Client: How does a nanobody grip a surface where hydrophobic side chains lie among lysines and acidic residues? The target is an archaeal ribose 5-phosphate isomerase A: MDQDLMKRIVSKEALNYIEENIVLGMGSGTTVEIFIEEMWKKGFKKLEIVPSSKKTEELLIKKGFRITELDDKCDIYIDGADAVNRDLQMIKGGGGALTREKILAYNSKKRIIIVDETKMRKNFQGLFLPIEILIFSYRATIKRIEDIGLKGKIRGGEKTFITDNGNYIFDLFIDERYPIEDMVMKIKMIPGVIETGFFKDLADLILVGKSDGNVEKISKIS

The starting binder, numbered sequentially like the target, is: QVQLQESGGGLVQTGGSLRLSCKASGRTSSISRMAWSRQAPGKQREFVASILFEIDYEYYSGSVKGRFTVSRDNAKETVYLQMNDLKPEDSAVYYCAAGEKGRVVISLDDYDYWGRGTQVTVSS

Folding the sequences together gives this model.
Amino acid sequence: MDQDLMKRIVSKEALNYIEENIVLGMGSGTTVEIFIEEMWKKGFKKLEIVPSSKKTEELLIKKGFRITELDDKCDIYIDGADAVNRDLQMIKGGGGALTREKILAYNSKKRIIIVDETKMRKNFQGLFLPIEILIFSYRATIKRIEDIGLKGKIRGGEKTFITDNGNYIFDLFIDERYPIEDMVMKIKMIPGVIETGFFKDLADLILVGKSDGNVEKISKIS
Amino acid sequence: QVQLQESGGGLVQTGGSLRLSCKASGRTSSISRMAWSRQAPGKQREFVASILFEIDYEYYSGSVKGRFTVSRDNAKETVYLQMNDLKPEDSAVYYCAAGEKGRVVISLDDYDYWGRGTQVTVSS
């Protein structure tokens, strides 16, 4: 079973966790785009949706969904991830929407993550941790991050990537010899760092689309 | 396959409280959520509250949020609706509903099982 089919299977499963007349936080990425299509096919019409990116907002508007800003909390947050583990930790930000995604996840009553099985990791060794940083004096900010002992690269090719918030992304190499939670805490204290792509305690349920056609469910809900 | 029985309706004064119960029997392991709806004379049936079992998440209509609480007792296969600060406009027949696993719910019409209802009357 190919990856796109696994994304569709998990997206269809996720429909079981939303209802009309809620405030729905909506993530970004290709799995979320498939989920939006599945919502549209099912005929959801009375959702108030808070998008995490301009790209997601544009797609939702094209499909006729109502867009809103968040005043308090989303009822449900639906998003993908670049990597997840069985402790419900995640790496996010491959598309550059991590800060808005974290704001929505933090301000949601339940957060449901949809991934295909290729995103399942035992640990995050060898991946990059996206870090959103202010452009002002960004090279100094990068040097303070690298003083921790890890190396990274500013995102982009010929043209530096700019987030929807007007910021840069610094992609930091993950080396689990350094406990990632401790490193993230240090990084977040550096002036000029806005957020990191490490999401802890921000998922209540992970749905995993499997190559055998099943959806595995991972949660700590009792 | 699944039978639903509401209880706890009655007459109550404005500002009072009432607790409804909905007991599920039969093949209850097949249900993923339960809901309360209500219908006043001459009005359309409206959603009140629901609970999705797997994530233990409660949904409320705007008209009852903050006043009503839905809850579940797994051991008794029972869902409750605690109604506080009752108003005359809350007067209605209250219906319990249940949806099967794998059922996507867009409207009340998508619920698979329904109870017979219990009358709630809020006097001025």

Consultant: It has to cover the greasy parts while leaving the charges a partner or access to water. All structures and binding outcomes here are computed predictions, not measurements.

Client: Round one changes binder Leu52 to Ala and Ile106 to Pro. Leu52, in CDR2, touches target Tyr17; Ile106, in CDR3, touches target Glu20, Lys42, Gly43 and Phe44. What is the predicted effect on binding?

Consultant: Decline, a large one. No reliable complex emerges. Both changes plausibly sacrifice hydrophobic packing.

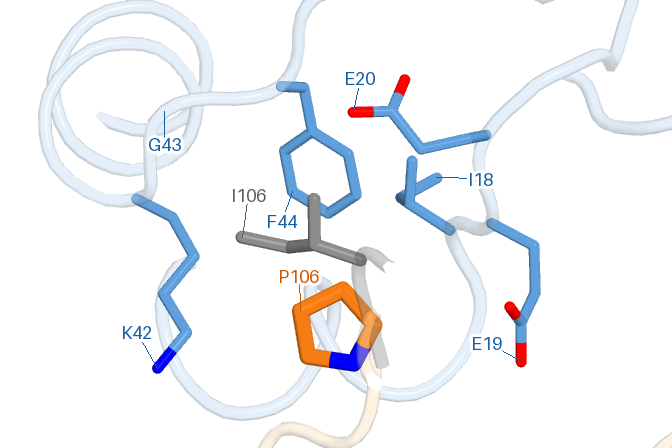
Ile106 to Pro near target Glu20, Lys42 and Phe44, with the old side chain gray, the new orange and target residues blue. These views use one predicted model apiece and draw its polar contacts as dashes; a bond that most other predictions lack is treated as absent in the text.

Client: In CDR2, Glu54 hydrogen-bonds to target Tyr17 and salt-bridges Lys217, while binder Tyr59 bonds to Tyr17's backbone. Do Glu54 to Lys and Tyr59 to Arg strengthen binding?

Consultant: No, predicted binding gets far weaker, with no dependable placement. Target Lys217 may repel the new lysine.

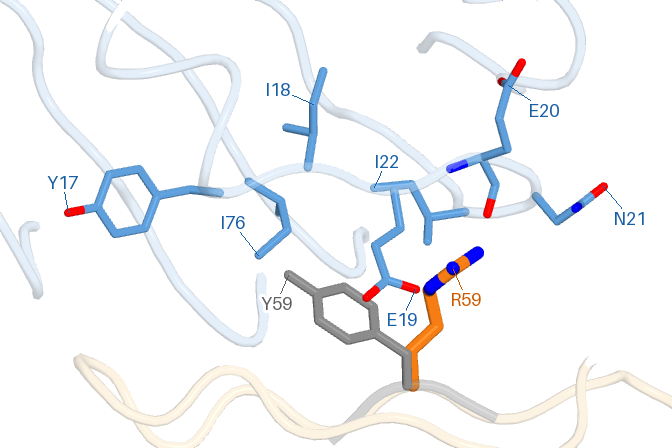
Tyr59 to Arg, overlaid on the earlier pose, near target Tyr17, Glu19 and Ile22.

Client: CDR3's Gly102 grazes target Asn16. With Gly102 to Gln and Ile106 to Gly, is the complex more or less stable?

Consultant: Much less stable, as modelled, and its geometry is uncertain. Glycine probably leaves target Phe44 uncovered.

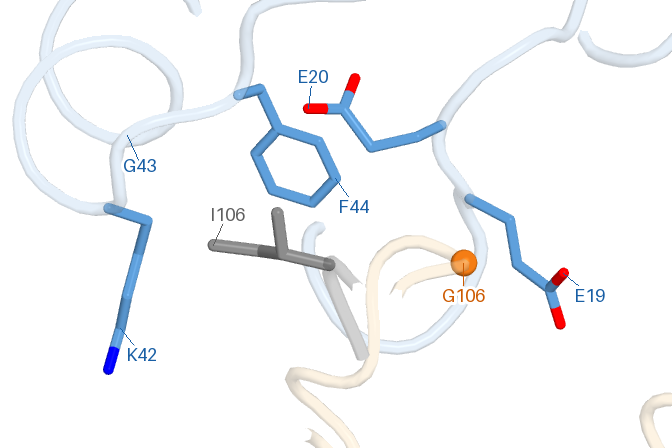
Ile106 to Gly, overlaid near target Lys42 and Phe44.

Client: CDR1's Arg33 bonds to target Asn16's backbone and salt-bridges target Glu19, which also hydrogen-bonds with CDR2's Ser50. Your verdict on Arg33 to His with Ser50 to Leu?

Consultant: A steep predicted decline, without a clear docking arrangement. Glu19 likely loses both polar partners.

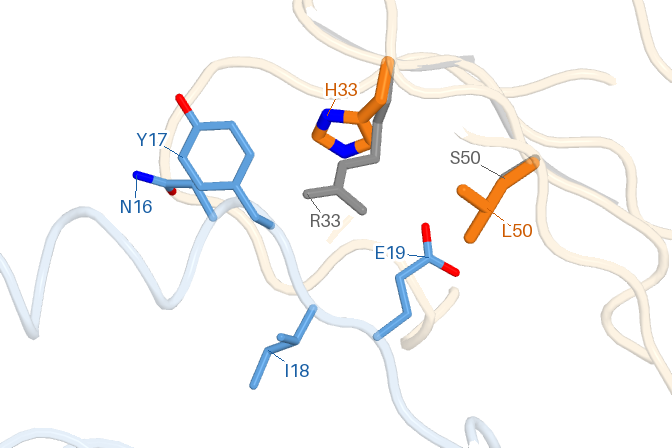
Arg33 to His and Ser50 to Leu, overlaid near target Asn16 and Glu19.

Client: Does Ile106 to Tyr alone, beside target Lys42 and Phe44, strengthen binding?

Consultant: No, expected binding gets much weaker, and the contacts are unresolved. A large ring with a polar tip may not fit where isoleucine does.

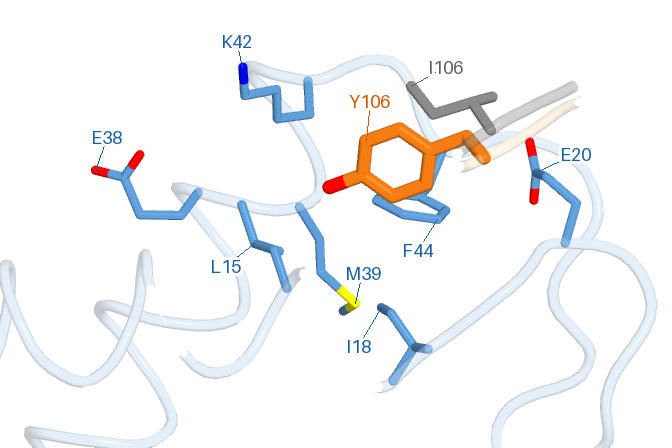
Ile106 to Tyr, overlaid near target Leu15, Lys42 and Phe44.

Client: In CDR3, Arg103 brushes target Asn16 and Tyr111 brushes target Glu19. Is the complex more or less stable with Arg103 to His and Tyr111 to Leu?

Consultant: Far less stable in the prediction, with no settled orientation. Such faint contacts don't explain the loss.

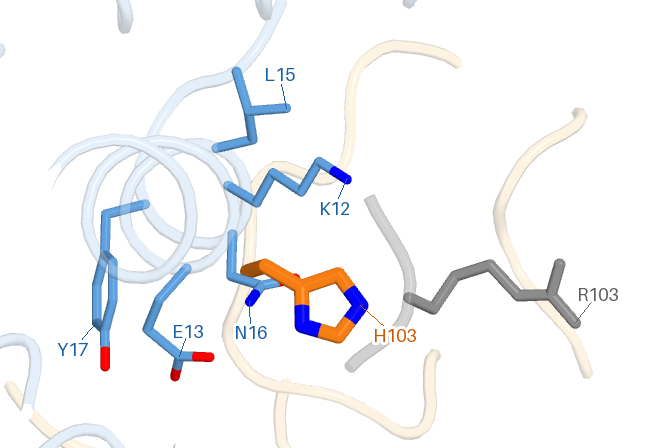
Arg103 to His, overlaid near target Asn16.

Client: CDR3's Gly99 has no lasting target contact. What follows from Gly99 to Ala with Ile106 to Gly?

Consultant: A large computed decline. The binder finds no definite position, and losing isoleucine's packing is the likelier cause.

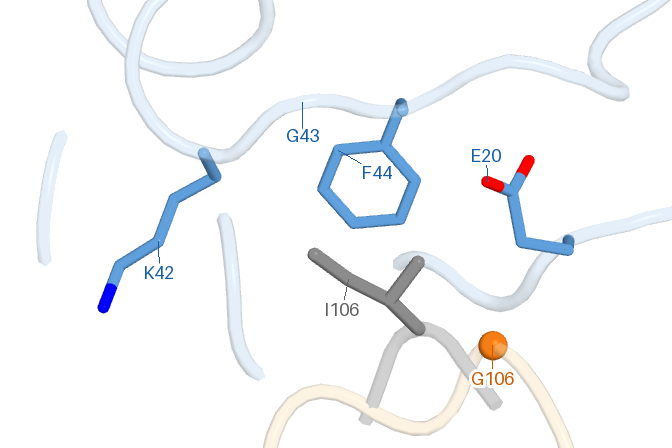
Ile106 to Gly near target Glu20, Lys42 and Phe44.

Client: CDR3's Val104 rests against target Leu15, Lys42 and Phe44. Does Val104 to Asn, with Leu52 to Ile beside target Tyr17, strengthen binding?

Consultant: No, predicted binding falls sharply, leaving no trustworthy structure. An amide probably suits that greasy patch poorly, though isoleucine's different branching could also matter.

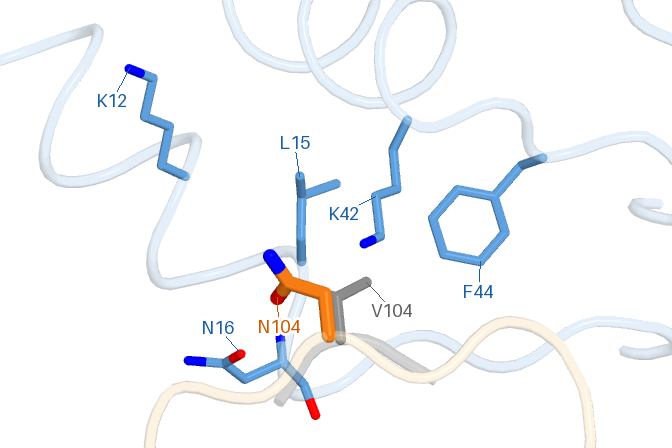
Val104 to Asn near target Leu15, Lys42 and Phe44.

Client: In CDR2, Ile55 touches target Tyr17 and Lys110, bonding to the latter through its backbone; Asp56 hardly reaches that lysine. More or less stable with Ile55 to Phe and Asp56 to Asn?

Consultant: Much less stable, by prediction, with uncertain contacts. The ring may crowd the site, or the lost charge may weaken attraction to the lysine.

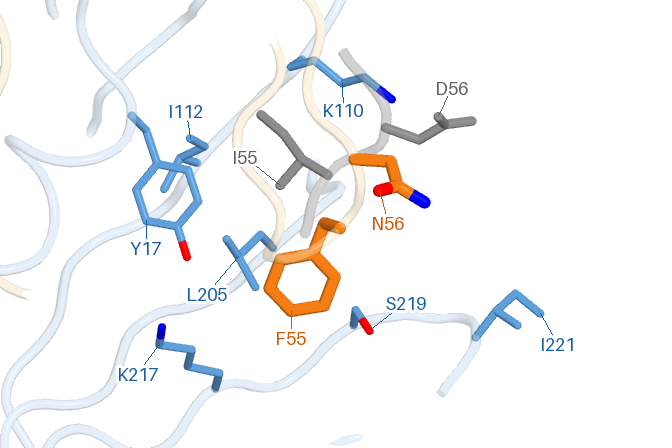
Ile55 to Phe and Asp56 to Asn near target Tyr17 and Lys110.

Client: CDR1's Ser29 makes no consistent target contact. How would you sum up Ser29 to Phe with Ile106 to Gly?

Consultant: A large predicted decline, again without a credible complex. The missing isoleucine is the recurring suspect. The starting binder remains the best design so far.

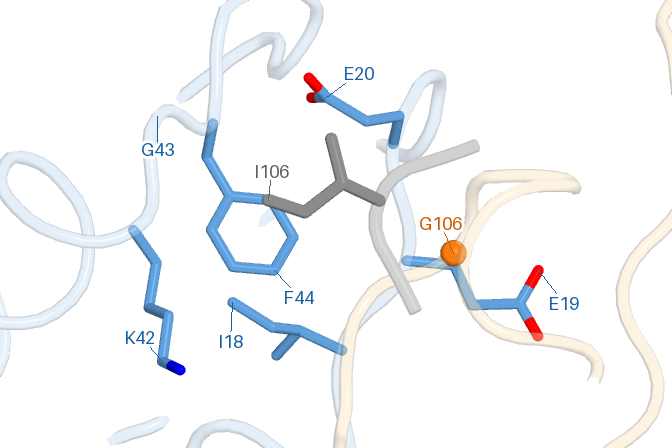
Ile106 to Gly, overlaid near target Glu20 and Phe44.

Client: CDR2's Tyr57 hydrogen-bonds to target Asp75 and lies against it, Ile76, Lys109 and Lys110. Does Tyr57 to Leu strengthen binding?

Consultant: Yes, it greatly strengthens predicted binding and is carried forward. Leu57 gives up the hydrogen bond but still meets target Ile76 and Lys110. Binder Ile55 now reaches target Ile112, binder Tyr59 touches target Asp75, and binder Tyr111 hydrogen-bonds to target Glu19. The smaller hydrophobic side chain may let the whole face settle more snugly.

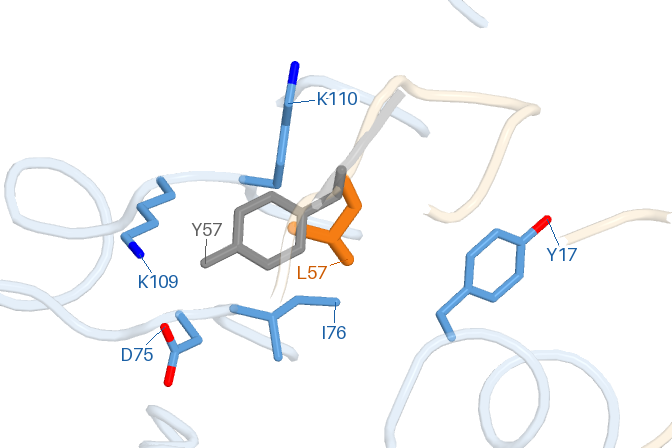
Tyr57 to Leu near target Asp75, Ile76 and Lys110.

Client: Binder Glu54 pairs with target Lys217, and CDR3's Val105 skims target Ile18, Glu19 and Phe44. Do Glu54 to Ser and Val105 to Asn make that complex more or less stable?

Consultant: Far less stable, as computed, with no reliable arrangement. Serine cannot make the salt bridge, which probably contributes.

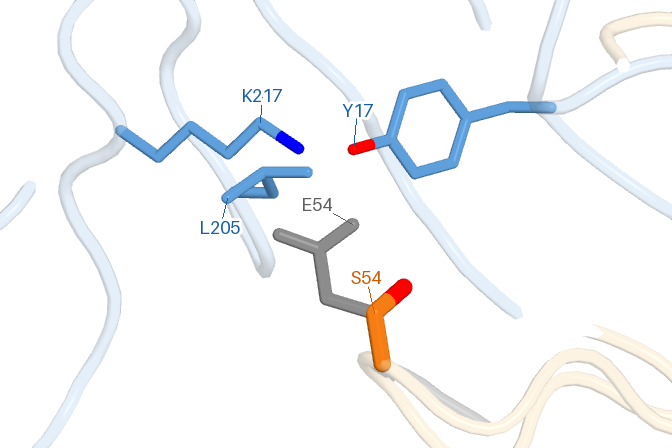
Glu54 to Ser, overlaid near target Tyr17, Leu205 and Lys217.

Client: CDR1's Ser32 has no regular target partner, and binder Arg103 only grazes target Asn16. Your verdict on Ser32 to Tyr with Arg103 to Thr?

Consultant: A predicted decline. Tyr32 touches and hydrogen-bonds to Asn16, while Thr103 stays marginal. Binder Glu54 gains target Leu205, but binder Ile55 loses target Tyr17, so the new contact may come at CDR2's expense.

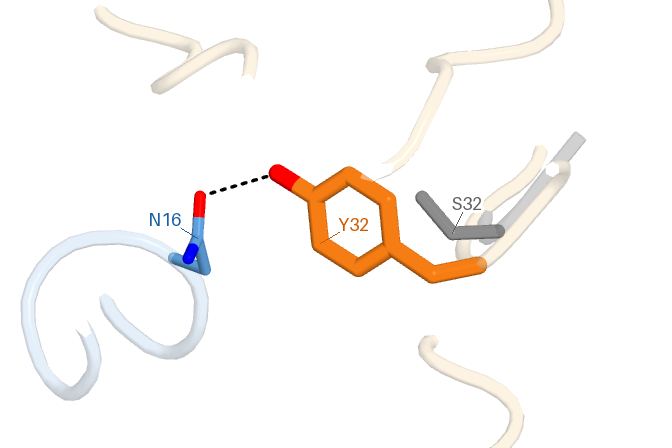
Ser32 to Tyr near target Asn16.

Client: Does changing only that unengaged Ser32 to Tyr strengthen binding?

Consultant: No, modelled binding gets weaker. Tyr32 leans on target Asn16 and binder Glu54 gains target Leu205, but Glu54 and Ile55 lose their packing against target Tyr17, and binder Leu57 leaves target Ile76. In this background, tyrosine alone seems enough to unsettle CDR2.

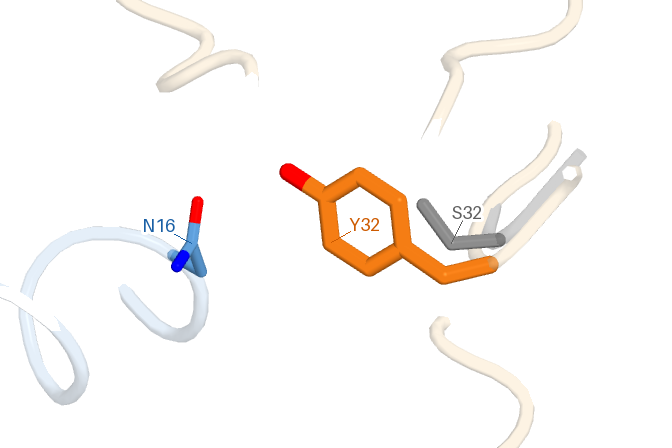
Ser32 to Tyr beside target Asn16.

Client: Binder Gly102 lies near target Asn16, and binder Val104 covers target Leu15, Lys42 and Phe44. More or less stable with Gly102 to Ser and Val104 to Lys?

Consultant: Much less stable is the prediction, with placement unclear. Like asparagine, lysine probably mismatches this hydrophobic patch, and Lys42 may repel it.

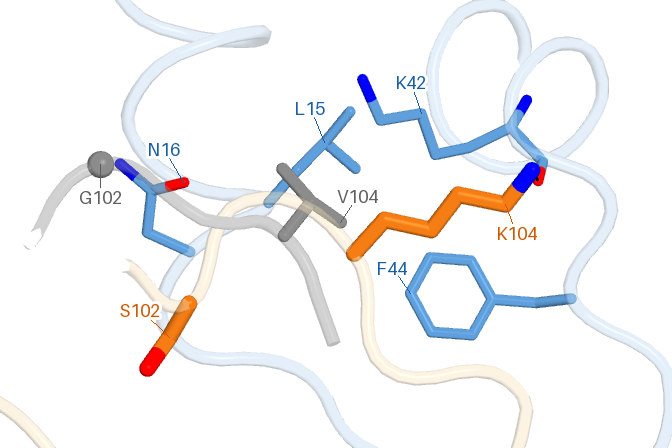
Val104 to Lys and Gly102 to Ser near target Leu15, Asn16, Lys42 and Phe44.

Client: Binder Tyr59 bonds to target Tyr17's backbone and touches target Glu19, Ile22 and Asp75. What is the consequence of Tyr59 to Val, with Arg103 to Thr near target Asn16?

Consultant: A predicted improvement, and both changes stay. Val59 sits against target Asn21 and Ile22, while Thr103 still only brushes Asn16. Binder framework residue Phe47 reaches Asn21, and binder Leu57 adds target Asp75 and Lys109. Binder Ile55 loses target Ile112, and binder Tyr111 its bond to Glu19. A smaller side chain at 59 may allow a closer approach, though valine's share isn't isolated.

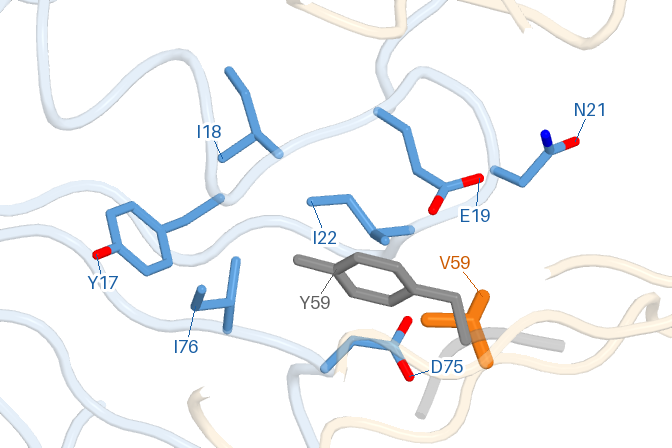
Tyr59 to Val near target Tyr17, Asn21 and Ile22.

Client: Neither binder Ser32 nor Gly99 steadily touches the target. Do Ser32 to Tyr and Gly99 to Ala strengthen binding?

Consultant: Yes, predicted binding strengthens, and both are kept. Tyr32 rests on target Asn16, while Ala99 remains unengaged. Binder Arg33 adds a hydrogen bond to target Ile18's backbone, and binder Ile55 regains target Ile112. Since Tyr32 hurts in earlier rounds, context seems to matter: alanine may stiffen CDR3, or the previous round's changes may accommodate the ring.

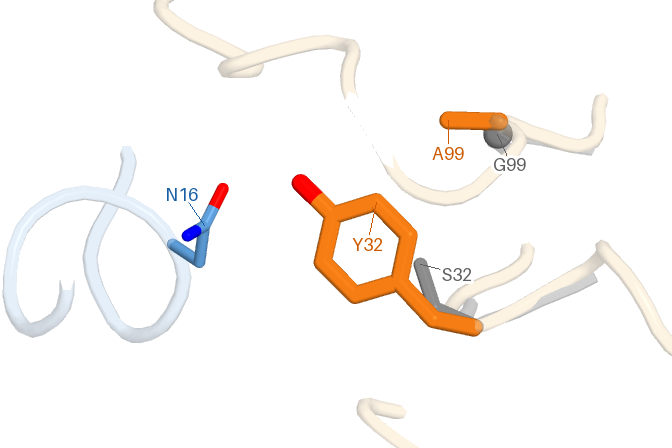
Ser32 to Tyr and Gly99 to Ala, with target Asn16.

Client: Which design is best overall?

Consultant: The one carrying Tyr32, Leu57, Val59, Ala99 and Thr103, confidently modelled and predicted to bind far better than the start: QVQLQESGGGLVQTGGSLRLSCKASGRTSSIYRMAWSRQAPGKQREFVASILFEIDLEVYSGSVKGRFTVSRDNAKETVYLQMNDLKPEDSAVYYCAAAEKGTVVISLDDYDYWGRGTQVTVSS

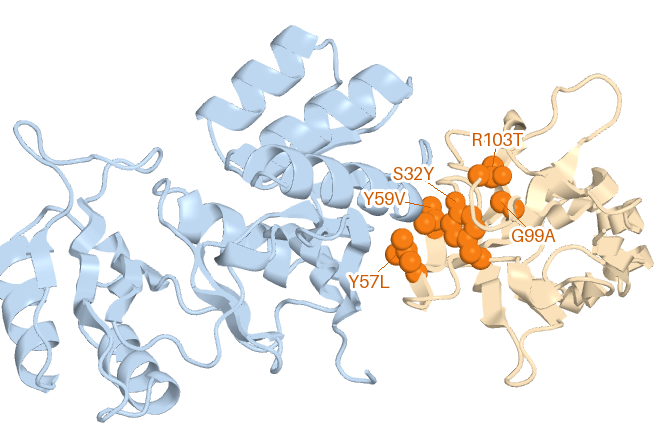
The final complex, target pale blue and binder pale orange, with changed side chains as orange spheres.

Client: So what does this target want from a binder?

Consultant: The predictions favor compact aliphatic side chains: Val104 and Ile106 around target Lys42 and Phe44, Leu52 and Ile55 on target Tyr17, Leu57 against target Ile76 and Lys110, and Val59 on target Asn21 and Ile22. They also favor keeping charges partnered, with Arg33 and Ser50 at target Glu19 and Glu54 at target Lys217.

They disfavor glycine, proline or tyrosine at binder position 106, polar residues at 104, and breaking either salt bridge, though most of that evidence comes from paired changes. A ring at binder position 32 is favored only in combination, so judge any added contact by what happens across the rest of the interface.